A tryptophan on a loop is the landmark of the binding site on this target, a DNA-binding protein of the MmcQ/YjbR family. The rest of the site mixes hydrophobic side chains with charged ones.

Target sequence: MTPDEVSAYALSKPGAWADQPWEGDDVAKVGDKIFAFLGGGGPDGARVGVKLGSRAEADEWIAEFPDDAAVSPYIGRHGWNTLAIGGAVPDEALREAIDTSYDLVVGKLPRSQRPDSSSSRSS

The starting design is a helical minibinder of 92 residues: SMREDIELILEGLSKEEKEQIKRILERVKEEVEKAGKPLEEITNEEFKRIASKYTPPPVRRTVRGLFYYLLALSDVDAYEFYKTLLSVLNSQ

The predicted pose of the binder on its target:
Amino acid sequence: MTPDEVSAYALSKPGAWADQPWEGDDVAKVGDKIFAFLGGGGPDGARVGVKLGSRAEADEWIAEFPDDAAVSPYIGRHGWNTLAIGGAVPDEALREAIDTSYDLVVGKLPRSQRPDSSSSRSS
Amino acid sequence: SMREDIELILEGLSKEEKEQIKRILERVKEEVEKAGKPLEEITNEEFKRIASKYTPPPVRRTVRGLFYYLLALSDVDAYEFYKTLLSVLNSQ
């Protein structure tokens, strides 16, 4: 996947919308909350920031992809990782990461802010 | 906790950089009070708007991180964030 394809996938999620909290920084939101950090690629290439569960669950991604998954700065202890785009993380895993982040964030929204077509599964 | 999260975000900042963030918080307070509004009523967007206006280059990355923390976590209140951030900065 390219960075543009990653962004398009995130923004294809029900009720997803794009925002720029800082100049040059693109995020995907659902309701009033961020579920993907899409912009602000650094000198190390394009990346996507996503919530993957608990810190322990998110650490499993780093164990599997140690060169292409890292703890996100500032919010990482809340289960956020930054994943390299175009590295060792397969396209299907990048999609899974975005889906997981979206579902976790939607699950914490007030019911009035949740998308009508949410595919979140009760577990 | 929010205090622990803020302490981690500020980790590694110089004394000078921490003082720059304190000055940003002073500006936030001044603008809210100048508008005749109690600081307790500050919204997330007001805090972000005012703080970003006064953020100098050396702390821009850290302040960006503080606001990603604020905006990504649905339960974080702007006034509680302001007080805790100031408390952490004053304890260092």

All structures and binding outcomes here are computational estimates, and none has been measured. Each round makes substitutions in the reference, the best binder so far. Residues belong to the binder unless marked as the target's.

## Round 1: Position 48

K48, in helix 3, only grazes target P21. What does K to T at position 48 do?

Result: Predicted affinity increases, and this variant becomes the reference. T48 makes no lasting contact, but L71 gains a backbone-to-backbone hydrogen bond with target I34, so the benefit may be indirect.

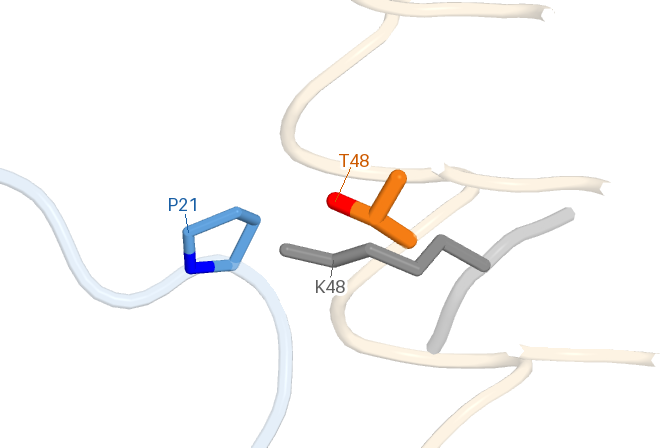
K to T at position 48 near target P21, with the old side chain gray, the new one orange and target residues blue. Here and below, any dashes link polar atoms that lie close in one sampled model; a bond that most other predictions lack is treated as absent in the text.

## Round 2: Position 71

Besides making that bond, L71 in helix 4 rests against target P21 and I34. How does L to V at position 71 fare?

Result: It is predicted to bind worse. Valine still touches target I34 but loses P21 and the backbone bond, probably because it is too short.

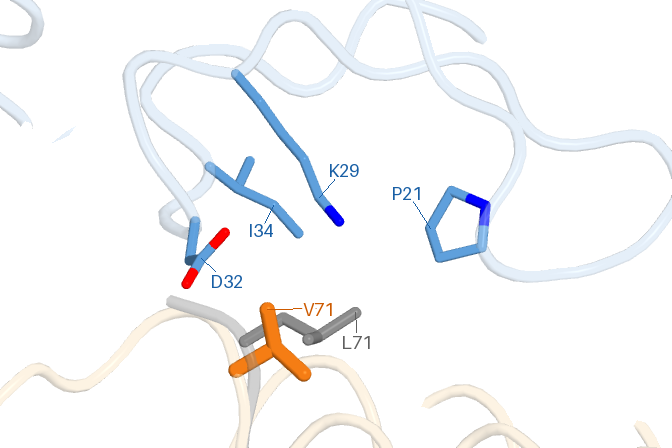
L to V at position 71, with target P21 and I34.

## Round 3: Position 5

D5, in helix 1, forms a salt bridge with target R77 and a hydrogen bond with target H78. What follows from D to F at position 5?

Result: Computed binding goes down. The ring only brushes target Y74 and R77, and L8 and R61 lose contacts too. This basic patch appears to prefer a carboxylate.

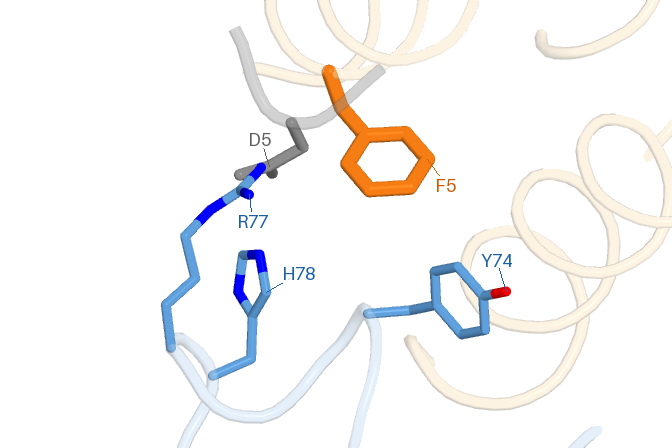
D to F at position 5, with target Y74, R77 and H78.

## Round 4: Positions 64 and 69

In helix 4, R64 lies against target W22 and pairs with target D25, while Y69 touches target I75. What about R to E at position 64 with Y to W at position 69?

Result: The prediction is essentially unchanged, and the reference stays. E64 still meets target W22 despite the like charge of target D25, and W69 skims target I75. New packing of Y68 against that isoleucine may compensate.

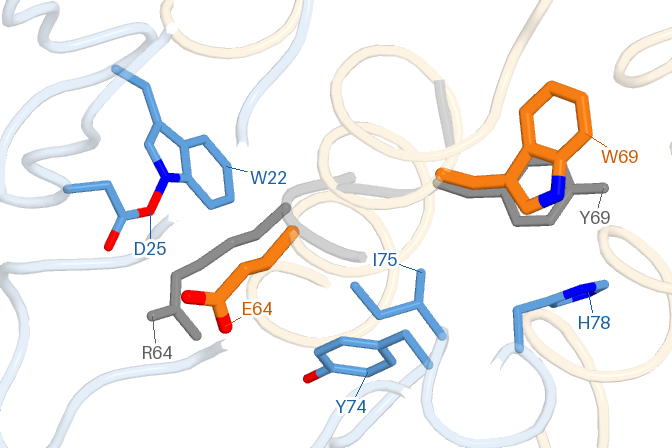
R to E at position 64 and Y to W at position 69, with target W22, D25 and I75.

## Round 5: Positions 44, 71 and 72

N44 grazes target D32, L71 holds target P21 and I34, and A72 nestles against target F37 and W80. What happens with N to S at position 44, L to K at position 71 and A to L at position 72?

Result: The variant comes out far behind in the prediction, with no reliable bound structure. Charge at a hydrophobic contact or crowding at position 72 could be responsible.

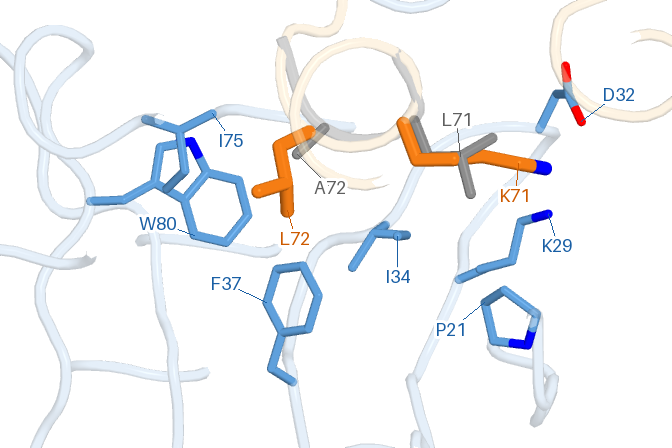
L to K at position 71 and A to L at position 72, with target I34, F37 and W80.

## Round 6: Positions 5, 68 and 69

D5 engages target R77 and H78, Y68 hydrogen-bonds to target D25 and touches target F37, and Y69 meets target I75. How do D to L at position 5, Y to F at position 68 and Y to W at position 69 combine?

Result: The modelled interaction gets much weaker, and the binder cannot be placed with confidence. Removing both the carboxylate at 5 and the hydroxyl at 68 is a plausible cause.

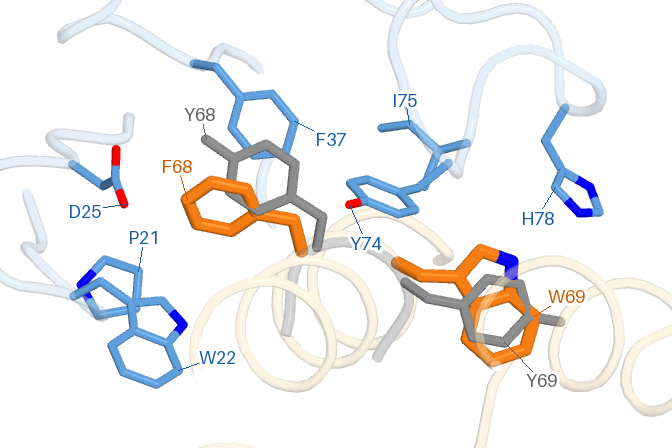
Y to F at position 68 and Y to W at position 69, with target D25, F37 and I75.

## Round 7: Positions 64 and 73

R64 contacts target W22 and D25, and L73, in the loop after helix 4, leans on target H78. What comes of R to N at position 64 with L to M at position 73?

Result: Predicted affinity holds about level, so the reference stands. N64 keeps only target W22, while M73 keeps target H78 and adds a backbone hydrogen bond to target K33. Again, the salt bridge at 64 looks dispensable.

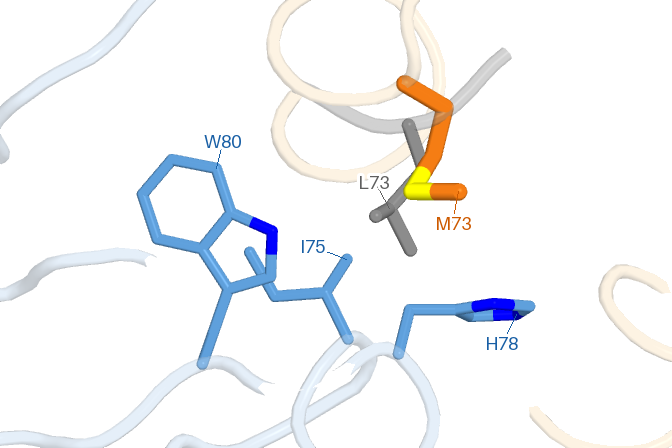
L to M at position 73, with target I75, H78 and W80.

## Round 8: Positions 61 and 73

R61, in helix 4, hydrogen-bonds to target Y74, and L73 still leans on target H78. What about R to E at position 61 with L to V at position 73?

Result: Computed binding goes up sharply, and both substitutions enter the reference. E61 keeps the backbone bond to target Y74, and V73 touches target I75 as well as H78. N44 and S74 gain contacts with target D32 and K33, respectively. Compact valine may seat the loop better, and glutamate may suit the site's basic residues, but their effects cannot be separated.

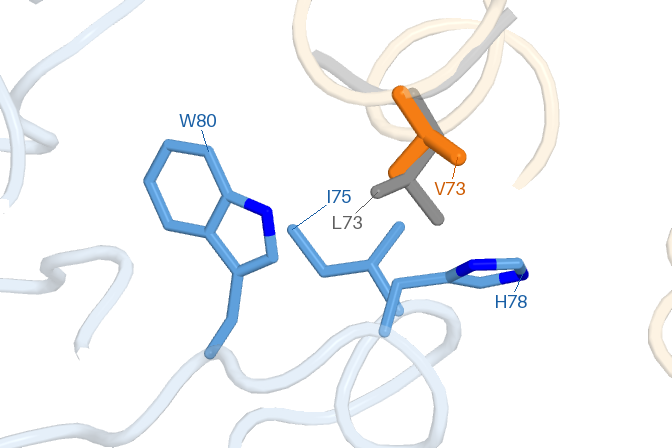
L to V at position 73, with target I75, H78 and W80.

## Round 9: Positions 8, 65 and 74

L8 lies along target R77, G65 scarcely reaches target Y74, and S74 hydrogen-bonds to target K33 through both backbone and side chain. What do L to Q at position 8, G to L at position 65 and S to W at position 74 bring?

Result: Predicted affinity decreases. Q8 hydrogen-bonds to target R77 and L65 meets target Y74, but W74 keeps only the backbone bond. D5 also loses target H78, and E61 its backbone bond to target Y74, which may outweigh the gains.

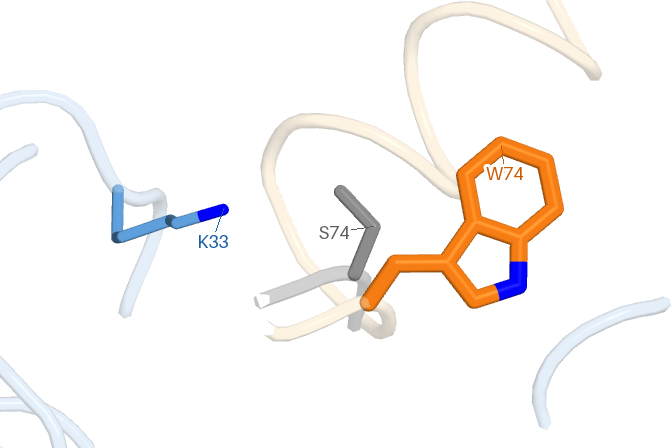
S to W at position 74, with target K33.

## Round 10: Positions 44, 55 and 64

N44 hydrogen-bonds to target D32. Loop residue T55 and R64 touch target W22, and R64 also pairs with target D25. How do N to R at position 44, T to V at position 55 and R to F at position 64 fare?

Result: The trio comes out behind in the prediction. R44 forms a salt bridge with target D32 but approaches positive target K33. F64 stays on target W22, while positions 52, 55 and 63 let go. Repulsion and thinner packing could both contribute.

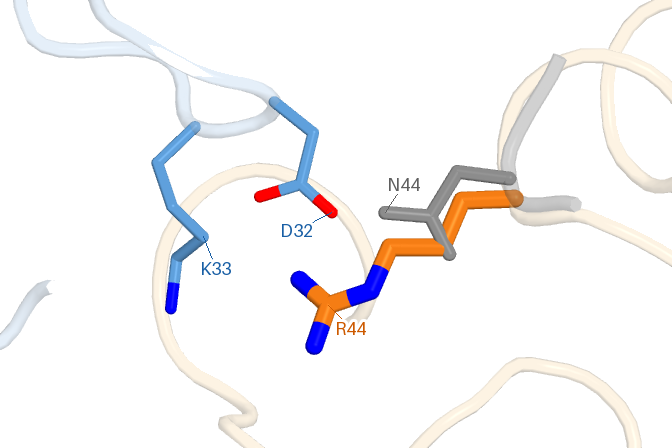
N to R at position 44, with target D32 and K33.

## Round 11: Positions 63 and 74

V63, in helix 4, sits against target W22, and S74 bonds to target K33. What follows from V to R at position 63 and S to Y at position 74?

Result: This binder is predicted to bind much worse. R63 still reaches the tryptophan, but position 74 loses its side-chain bond and L8 leaves target R77. These modest changes do not fully explain the drop.

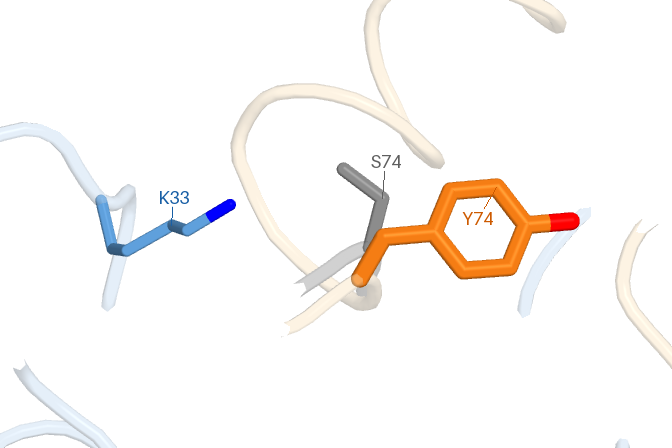
S to Y at position 74, with target K33.

## Round 12: Positions 52, 74 and 75

S52, in helix 3, touches target W22, and S74 bonds to target K33, which D75 merely brushes. What happens with S to V at position 52, S to P at position 74 and D to E at position 75?

Result: The modelled interaction gets stronger, and all three join the reference. V52 stays on target W22, P74 fits against target K51, V105 and K108, and E75 forms a salt bridge with target K108. Proline may shape the loop toward the target's helix, where the longer acid can reach a partner, though no substitution is tested alone.

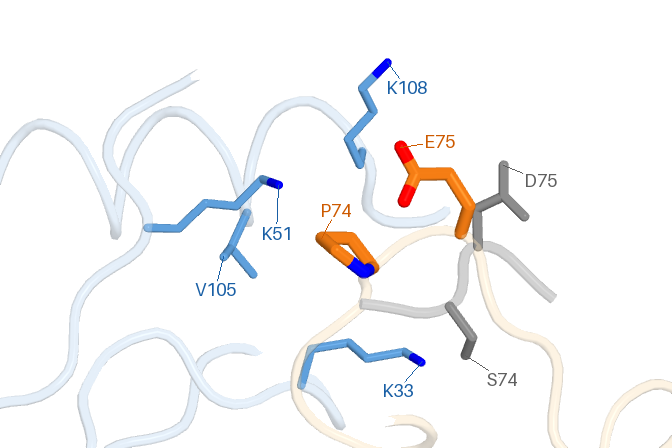
S to P at position 74 and D to E at position 75, with target K51, V105 and K108 and the old binder laid onto the new pose.

## Round 13: Position 70

L70, in helix 4, contacts the target only through a backbone hydrogen bond to target K33. What does L to H at position 70 do?

Result: Computed binding goes down steeply. The backbone bond survives, but F67 leaves target W22, and E61 and Y68 lose contacts with target Y74. Leucine may support the helix from within the binder in a way that polar histidine cannot.

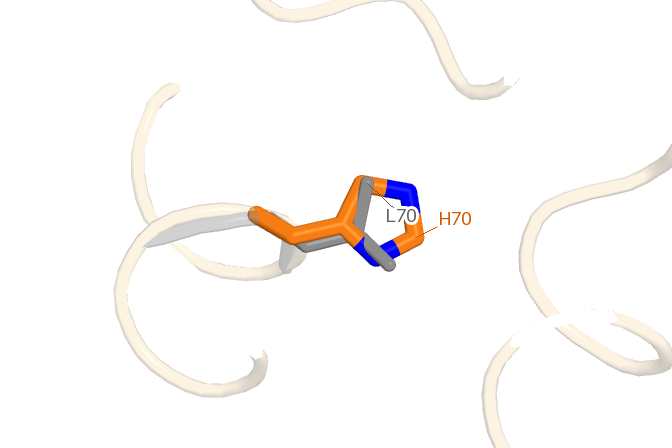
L to H at position 70, with no target residue near enough to draw.

## Round 14: Positions 60, 61 and 74

R60 touches target W22, E61 bonds to target Y74, and P74 meets target K51, V105 and K108. What about R to V at position 60, E to W at position 61 and P to W at position 74?

Result: Predicted affinity decreases greatly. V60 hardly reaches target W22, and both new tryptophans make only backbone bonds. Losing the proline's packing is probably part of the cost.

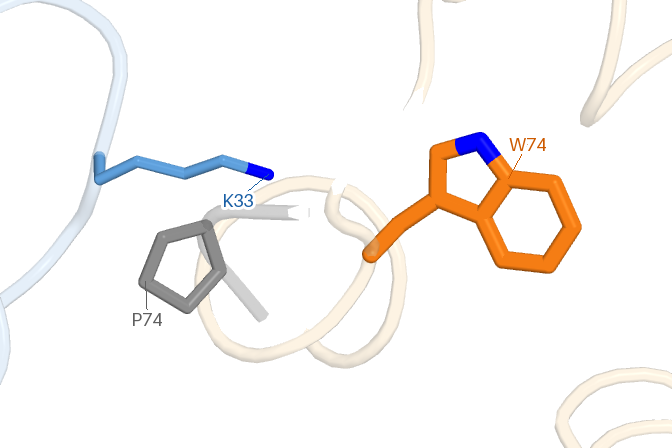
P to W at position 74, with target K33 and the old binder laid onto the new pose.

## Round 15: Positions 8, 60 and 71

L8 rests on target R77, R60 on target W22, and L71 on target P21 and I34. How do L to M at position 8, R to L at position 60 and L to F at position 71 combine?

Result: They come out far behind in the prediction. M8 and L60 keep their partners, but F71 trades target P21 for target K29, and Y68 leaves target Y74 and I75. The larger ring may displace helix 4.

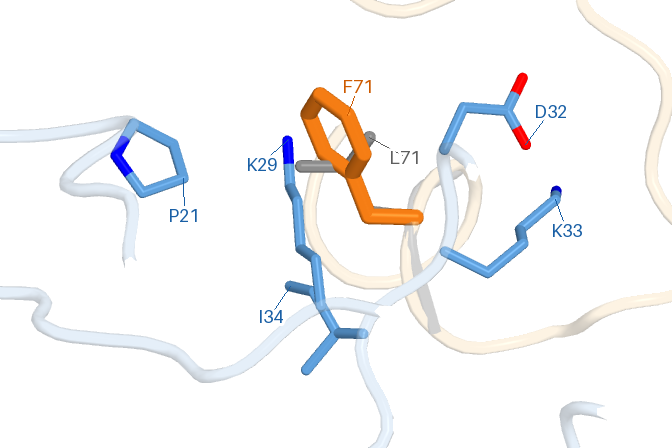
L to F at position 71, with target P21, K29 and I34.

## Round 16: Positions 52 and 76

V52 touches target W22, and the backbone of loop residue V76 bonds to target K33. What comes of V to G at position 52 with V to W at position 76?

Result: The modelled interaction gets far weaker. G52 loses the target tryptophan, while W76 keeps just the backbone bond. Glycine may also loosen helix 3, and the added bulk may strain the loop.

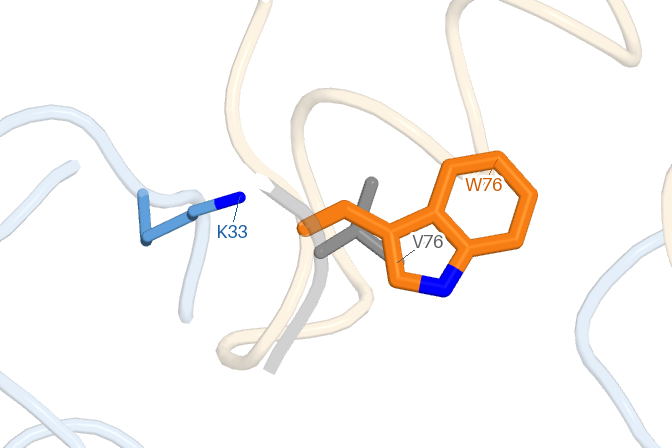
V to W at position 76, with target K33.

## The final design

The best design is the reference from round 12, predicted to bind far better than the start. It carries T48, V52, E61, V73, P74 and E75.

Final sequence: SMREDIELILEGLSKEEKEQIKRILERVKEEVEKAGKPLEEITNEEFTRIAVKYTPPPVRETVRGLFYYLLAVPEVDAYEFYKTLLSVLNSQ

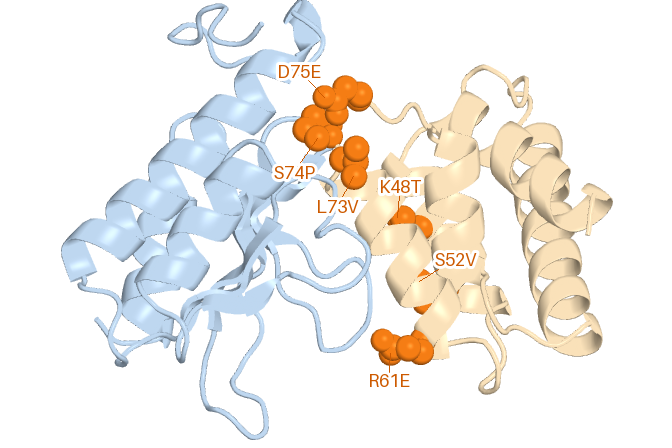
The final complex, with the target pale blue, the binder pale orange and side chains that differ from the start as orange spheres.

## What this target wants

The predictions favor surrounding target W22 with hydrophobic surface, from V52, V63 and F67 along with T55, R60 and R64. The charge at 64 seems optional. On helix 4, they favor leucine at 70 and 71, and the best design keeps aromatic Y68 and small A72 against target F37.

In the following loop, the predictions favor compact V73 and P74, with nearby backbone groups bonding to target K33. Acids suit the polar contacts: D5 faces target R77 and H78, E61 target Y74, and E75 target K108.

Single substitutions argue against phenylalanine at 5, histidine at 70 and valine at 71. With less certainty, combined ones argue against glycine at 52, arginine at 63, lysine or phenylalanine at 71, and bulky side chains at 72, 74 and 76.